The target is the bacterial ribonuclease VapC: MNDYVLDTSALLAYIENEEGAEEVETLLVNALEDTNTIYISTVTAIEILYISIKEQGNAVAEDRLKLIEDLPLFQEPLSKELIRIVGEIKASKAMSFADACIAGLAKFRNAVLVHKDPEFEQIEEEVKQFKLKYKKNR

The starting binder is a nanobody, numbered sequentially along its chain: QVQLVETGGGLVQPGGSLRLSCTASGFTLSSYTTTWYRQAPGKQRELVAVIFSVGGKTNYTDSVRGRFTISRDNTKNMVYLQMNSLKPEDTAVYYCNVFSRGSWGQGTQVTVSS

Co-folded model of the target and the binder:
Amino acid sequence: MNDYVLDTSALLAYIENEEGAEEVETLLVNALEDTNTIYISTVTAIEILYISIKEQGNAVAEDRLKLIEDLPLFQEPLSKELIRIVGEIKASKAMSFADACIAGLAKFRNAVLVHKDPEFEQIEEEVKQFKLKYKKNR
Amino acid sequence: QVQLVETGGGLVQPGGSLRLSCTASGFTLSSYTTTWYRQAPGKQRELVAVIFSVGGKTNYTDSVRGRFTISRDNTKNMVYLQMNSLKPEDTAVYYCNVFSRGSWGQGTQVTVSS
Repeated sequence: MNDYVLDTSALLAYIENEEGAEEVETLLVNALEDTNTIYISTVTAIEILYISIKEQGNAVAEDRLKLIEDLPLFQEPLSKELIRIVGEIKASKAMSFADACIAGLAKFRNAVLVHKDPEFEQIEEEVKQFKLKYKKNR
Repeated sequence: QVQLVETGGGLVQPGGSLRLSCTASGFTLSSYTTTWYRQAPGKQRELVAVIFSVGGKTNYTDSVRGRFTISRDNTKNMVYLQMNSLKPEDTAVYYCNVFSRGSWGQGTQVTVSS
């Protein structure tokens, strides 16, 4: 039995029915069956909000926050326990602050990080990963 | 003031069909992920089917896939579980639930017996 962290890209893949959506849906079903726990960082909720505002407007963004609350996900705030973990990742890896927070949560919870973002390849030795399907570009 | 009520259970022979209904008062079901669970005597509740609020996508536990269909009628504010090809192992009390609301009703008994 594994616990999971959904990166922003993974949650968007589900919400927008992109490639990888089916894999995320399977995890959501397993969470409803109590066979795993799925976490997201509050940073992911923030990213979903501003991406949605910019691309589709405030009404869609608010609907997506309600959707996130409807799903079997546990939202984790940035806590004191995460300061050292996230800070060390950000200092040693070339990734955004948001991605460092998300990777740090996965490390803290010993959870599998679910994503479509190659930036997380930098931390494969420290965090187990589930890379969602995506189309390869030329 | 939120209430979910399950109906439609009964006694049926193996191979038969039943349609369960979940009705809601106090909120709109289509805004929420709705699930059917079942509980046989002496066992834990287990997921049967889900209809997600996103796009109305559905999913099923393996033991019922291809035999049961979850659906929603937004004009009646109802969710259904159509159960076909029923087997004795489907015997249980069936509950509908909205994940974010967490309340359980009395359920509806389904008994599959010769």

The site is mostly helical. At the start, binder T35, V50, F52 and F99 gather around target L32, whose backbone takes a hydrogen bond from binder Y37. Binder T33 and S53 hydrogen-bond to target D70, while V54, K57 and N59 of CDR2 reach target Y14, N17, E25, V29 and L67. All structures and outcomes here are computed predictions, and none has been measured. Each design is compared with the baseline, the best design so far.

In the T33S+F52R design, predicted recognition of the target is far poorer than in the baseline. No reliable pose emerges, so only the old contacts can guide us. Binder T33, in CDR1, hydrogen-bonds to target D70, and F52, in CDR2, rests on target L28, V29, L32 and L71. A charge probably suits that hydrophobic patch badly, but serine's missing methyl group may also matter.

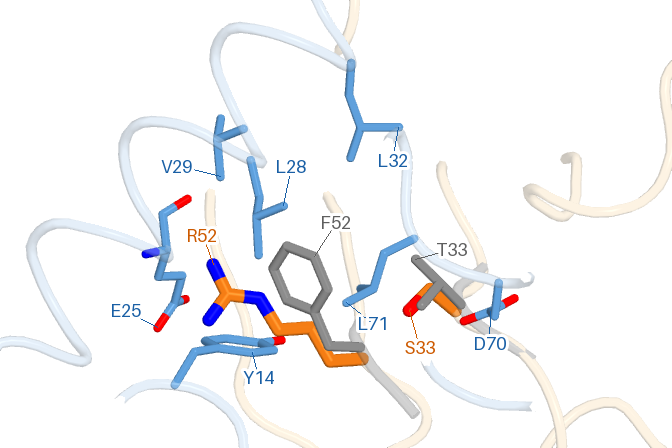
T33S+F52R laid onto the baseline pose near target L28, V29, L32 and D70, with old side chains gray, new ones orange and target residues blue. The close-ups each come from a single predicted structure, whose polar contacts are dashed; the text counts only contacts that most of the models share.

The binder is next altered by V54I+K57R, both in CDR2, and its predicted grip tightens. I54 keeps valine's contacts with target Y14 and L67 and adds I15. R57 keeps lysine's hydrogen bond to target N17, lies against Y14 and forms a salt bridge with E25. Both the extra carbon and the broader charged group plausibly help, and the pair enters the baseline together.

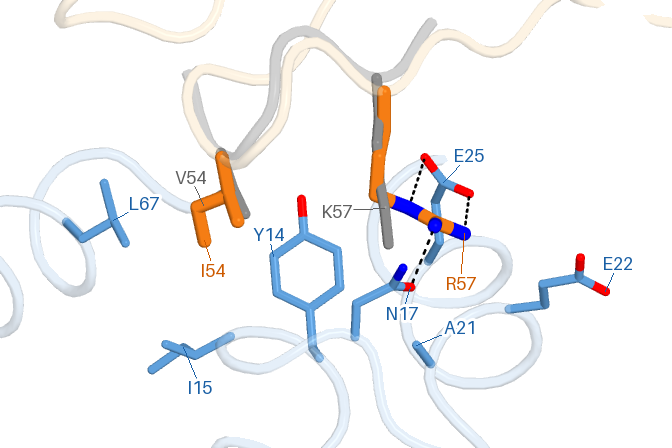
V54I+K57R with target Y14, I15, N17, E25 and L67.

When F99R is applied in CDR3, the model expects contact with the target to strengthen. Phenylalanine lies on target L32, L71 and P72. Arginine keeps P72 and makes a salt bridge with target D34, while binder S100 settles against target D70. The position seems to suit a long side chain that can both pack and reach an acid. F99R is carried forward.

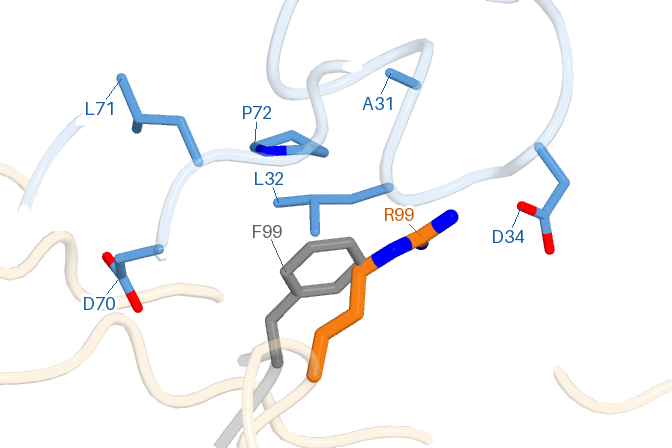
F99R with target L32, D34, L71 and P72.

After Y32D+F52Y, predicted binding deteriorates sharply, and the model cannot place the binder with confidence. In the baseline, binder Y32 of CDR1 only grazes target D70, and F52 contacts target E25, L28, V29 and L32. Aspartate could repel D70, and tyrosine could push a hydroxyl into a largely nonpolar patch. We cannot separate the two effects.

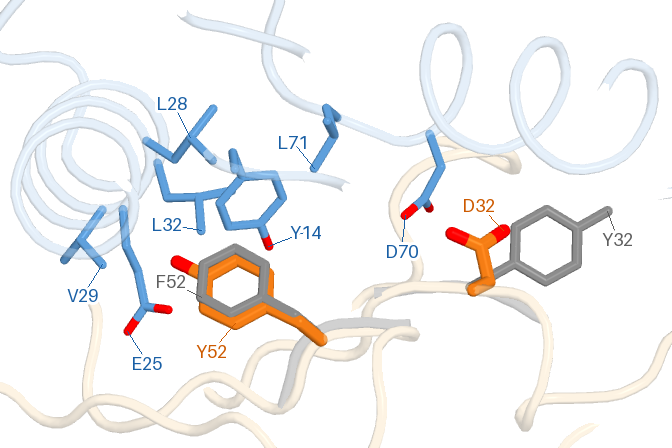
Y32D+F52Y laid onto the baseline pose near target E25, L28, V29, L32 and D70.

Checked by computation, Y32R looks like a downgrade. Arginine turns tyrosine's faint contact with target D70 into a salt bridge, but binder S100 loses both its hydrogen bond and its packing with that same aspartate. The likely lesson is that a new salt bridge can cost more than it earns when it displaces an existing partner.

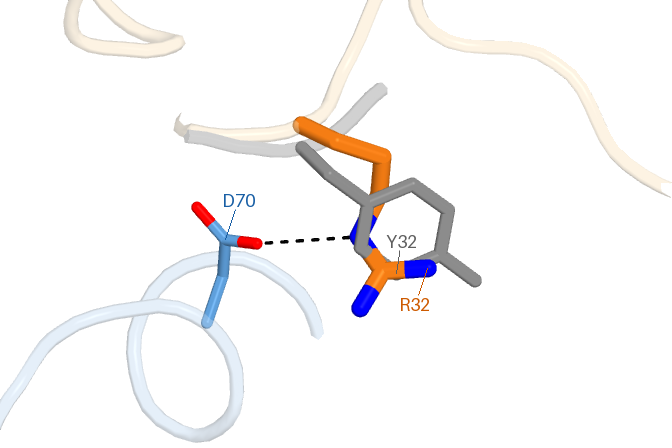
Y32R with target D70.

For T33M+R57Y, the predicted binding outlook is strongly negative. Binder M33 keeps the backbone hydrogen bond to target D70 and lies on L32, D70 and P72, but loses threonine's other bond to D70. Y57 bonds to target N17 and touches E25, without arginine's salt bridge or its contacts with Y14. Binder Y32 moves against D70, yet Y37 and F52 let go of target L32, and S53 of D70. The added packing apparently cannot repay these losses.

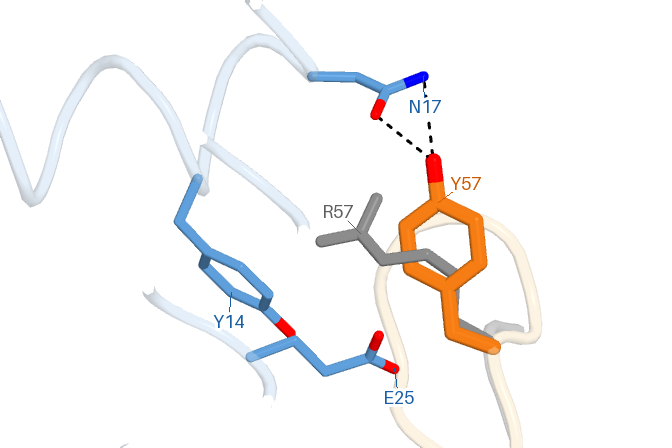
R57Y with target Y14, N17 and E25.

In the T33S+S100G design, modelled recognition falls far below the baseline, with no dependable pose. Binder T33 and S100 both hydrogen-bond to target D70. Serine retains a hydroxyl at 33, but glycine removes the side chain at 100. Trimming two partners of D70 at once may leave it poorly held.

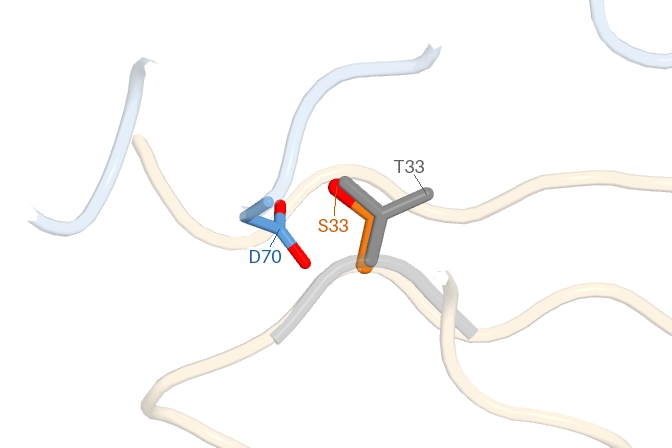
T33S laid onto the baseline pose beside target D70.

The binder is altered by S53D+R57G in CDR2, and its computed grip loosens greatly. Where serine hydrogen-bonds to target D70, aspartate sets one negative charge beside another. Glycine makes no lasting contact, giving up arginine's hold on target Y14 and E25. Binder Y32 gains packing on D70 and R99 a bond to the target L71 backbone, evidently too little to compensate.

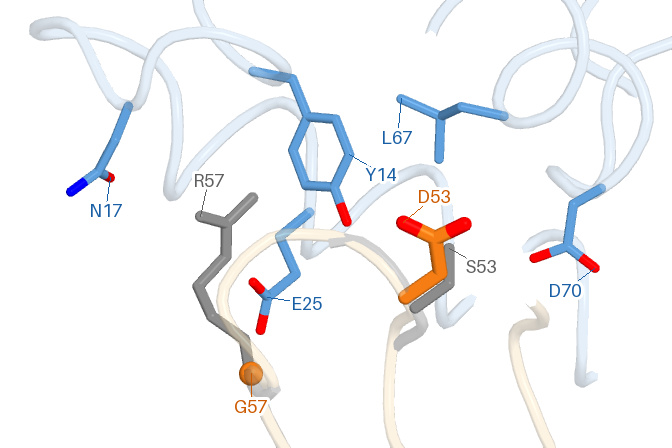
S53D+R57G with target Y14, N17, E25, L67 and D70.

When Y32L+V50T is applied, contact with the target is expected to weaken severely. The model finds no convincing pose. Leucine removes the binder's aromatic ring beside target D70, and threonine puts a hydroxyl where V50 of CDR2 meets the target's L32. This design alone cannot tell us which matters more.

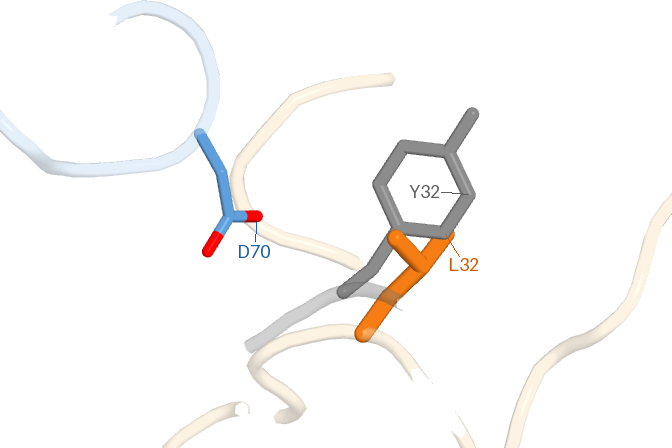
Y32L laid onto the baseline pose beside target D70.

Predicted binding after T35D+R99V deteriorates steeply, again without a trustworthy pose. Binder T35, in CDR1, just brushes target L32, so aspartate would bring a charge close to a hydrophobic side chain. Valine at 99 cannot reproduce arginine's salt bridge with target D34 and may be too short to reach P72.

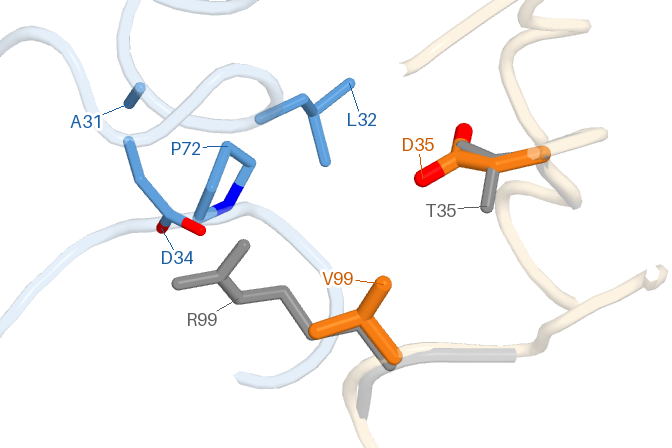
T35D+R99V laid onto the baseline pose near target A31, L32, D34 and P72.

In the model, T33N+N59R looks like an upgrade. Binder N33 keeps the backbone bond to target D70 and trades the other for one to Y14. At 59, asparagine bonds to target E25 and touches V29. Arginine packs against both, forms a salt bridge with E25, and hydrogen-bonds to T26 and the E22 backbone.

The surrounding contacts shift too. Binder Y32, F52 and I54 gain contacts with target D70, Y14 and N17 respectively, while Y37 and V50 ease off target L32, and F52 leaves L28. Arginine's fit to the acidic helix is an attractive explanation, but neither replacement is tested alone. Both join the baseline.

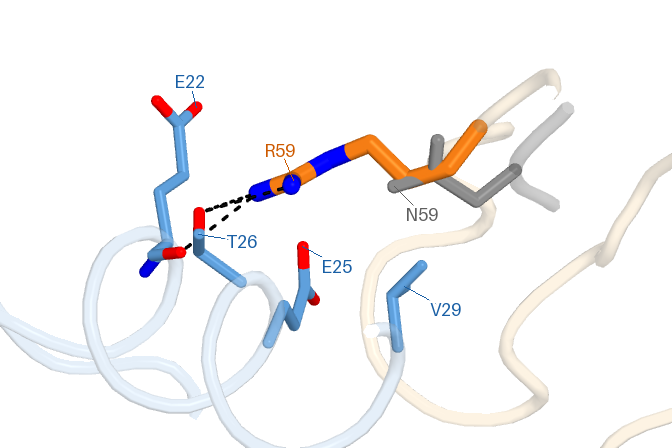
N59R with target E22, E25, T26 and V29.

The computed binding outlook for R59Q+S100G is very unfavorable, and no pose is secure. Glutamine lacks the charge that pairs binder R59 with target E25, and glycine lacks the hydroxyl that S100 offers target D70. Two separate anchors are probably weakened together.

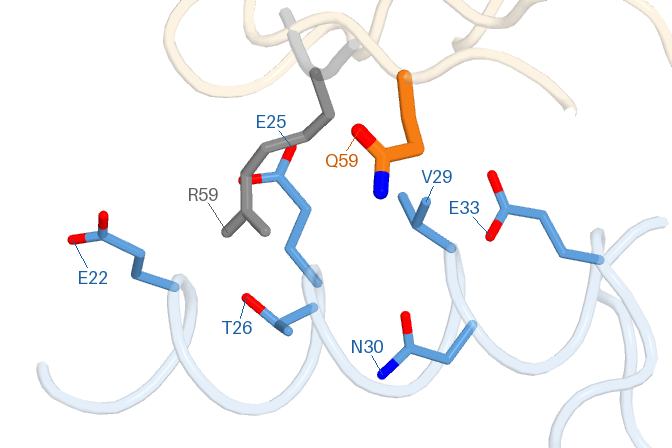
R59Q laid onto the baseline pose near target E22, E25, T26 and V29.

In the T35K design, predicted recognition is much poorer than in the baseline. Lysine packs against target L32, which threonine hardly reaches. However, binder R99 loses its contacts with target D70 and P72, and S100 loses its backbone bond to D70. A long, charged side chain here seems to disturb the seating of CDR3.

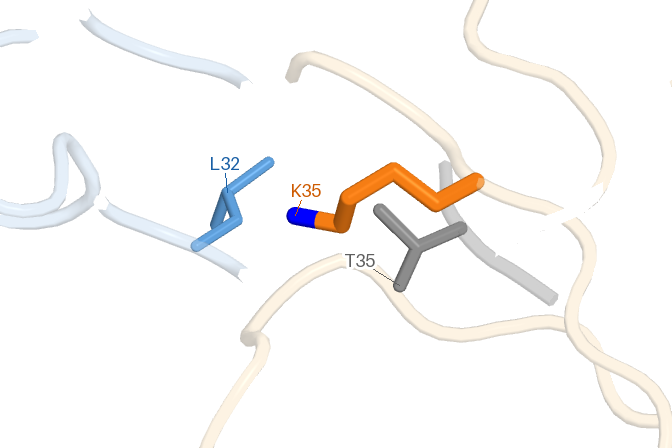
T35K with target L32.

The binder is altered by V50T alone, and its modelled grip loosens considerably. Valine lightly touches target V29 and L32, and threonine still grazes L32, so the contacts explain little. Polarity may be unwelcome here even at nearly the same size. V50T could therefore account for the Y32L+V50T result, although that design has an earlier baseline.

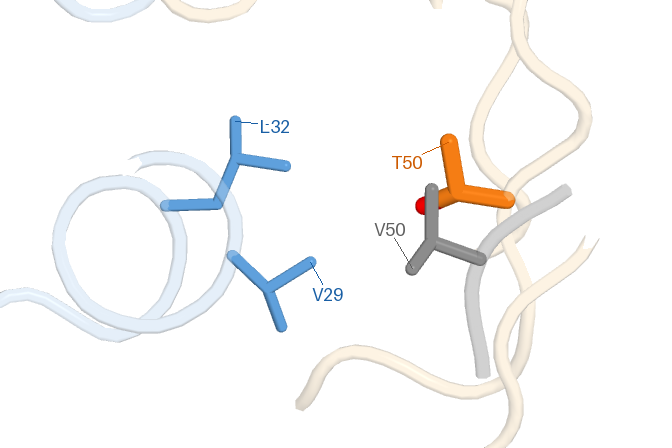
V50T with target V29 and L32.

When Y32F is applied, predicted contact with the target stays about the same. Both rings lie against target D70, which suggests that the tyrosine hydroxyl contributes little. The baseline keeps Y32.

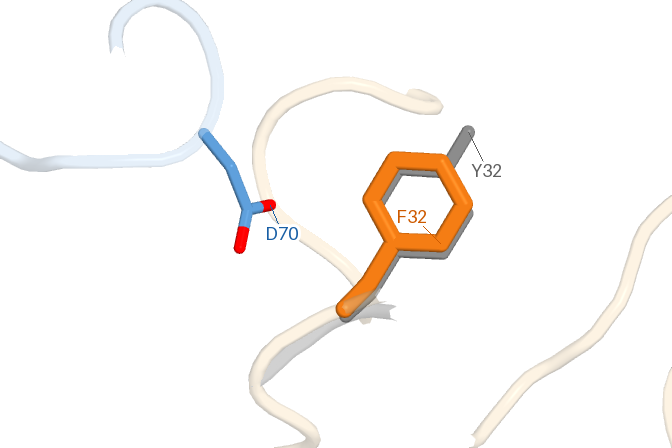
Y32F with target D70.

The best design overall is T33N+V54I+K57R+N59R+F99R, which has a confidently modelled interface and is predicted to bind far better than the start: QVQLVETGGGLVQPGGSLRLSCTASGFTLSSYNTTWYRQAPGKQRELVAVIFSIGGRTRYTDSVRGRFTISRDNTKNMVYLQMNSLKPEDTAVYYCNVRSRGSWGQGTQVTVSS

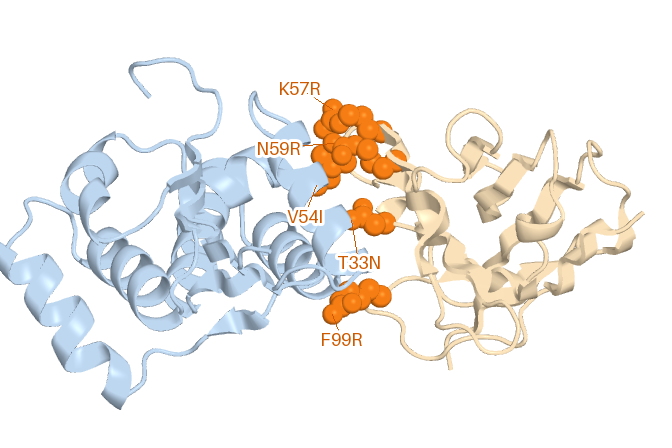
The final complex, with the target pale blue, the binder pale orange and side chains that differ from the start as orange spheres.

For this target, the predictions favor arginines at binder 57 and 59, facing the acidic helix at target E22 and E25. Beside them they favor hydrophobic side chains: phenylalanine at 52 on target Y14, E25 and V29, isoleucine at 54 on I15, N17 and L67, and framework L47 against E33. Target D70 is the other anchor, held by the backbone of binder N33, a small hydrogen-bonding serine at 100 and an aromatic ring at 32. Arginine is preferred to phenylalanine at 99, though in the final model it packs on target D70 and P72 without the D34 salt bridge.

The clearest things to avoid, each predicted from a single replacement, are arginine at binder 32, lysine at 35 and threonine at 50. Paired replacements also argue, less directly, against acids near target D70, added polarity at binder 52, and removing the arginines or the serine at 100. Throughout, the predictions reward new contacts that leave D70 well held.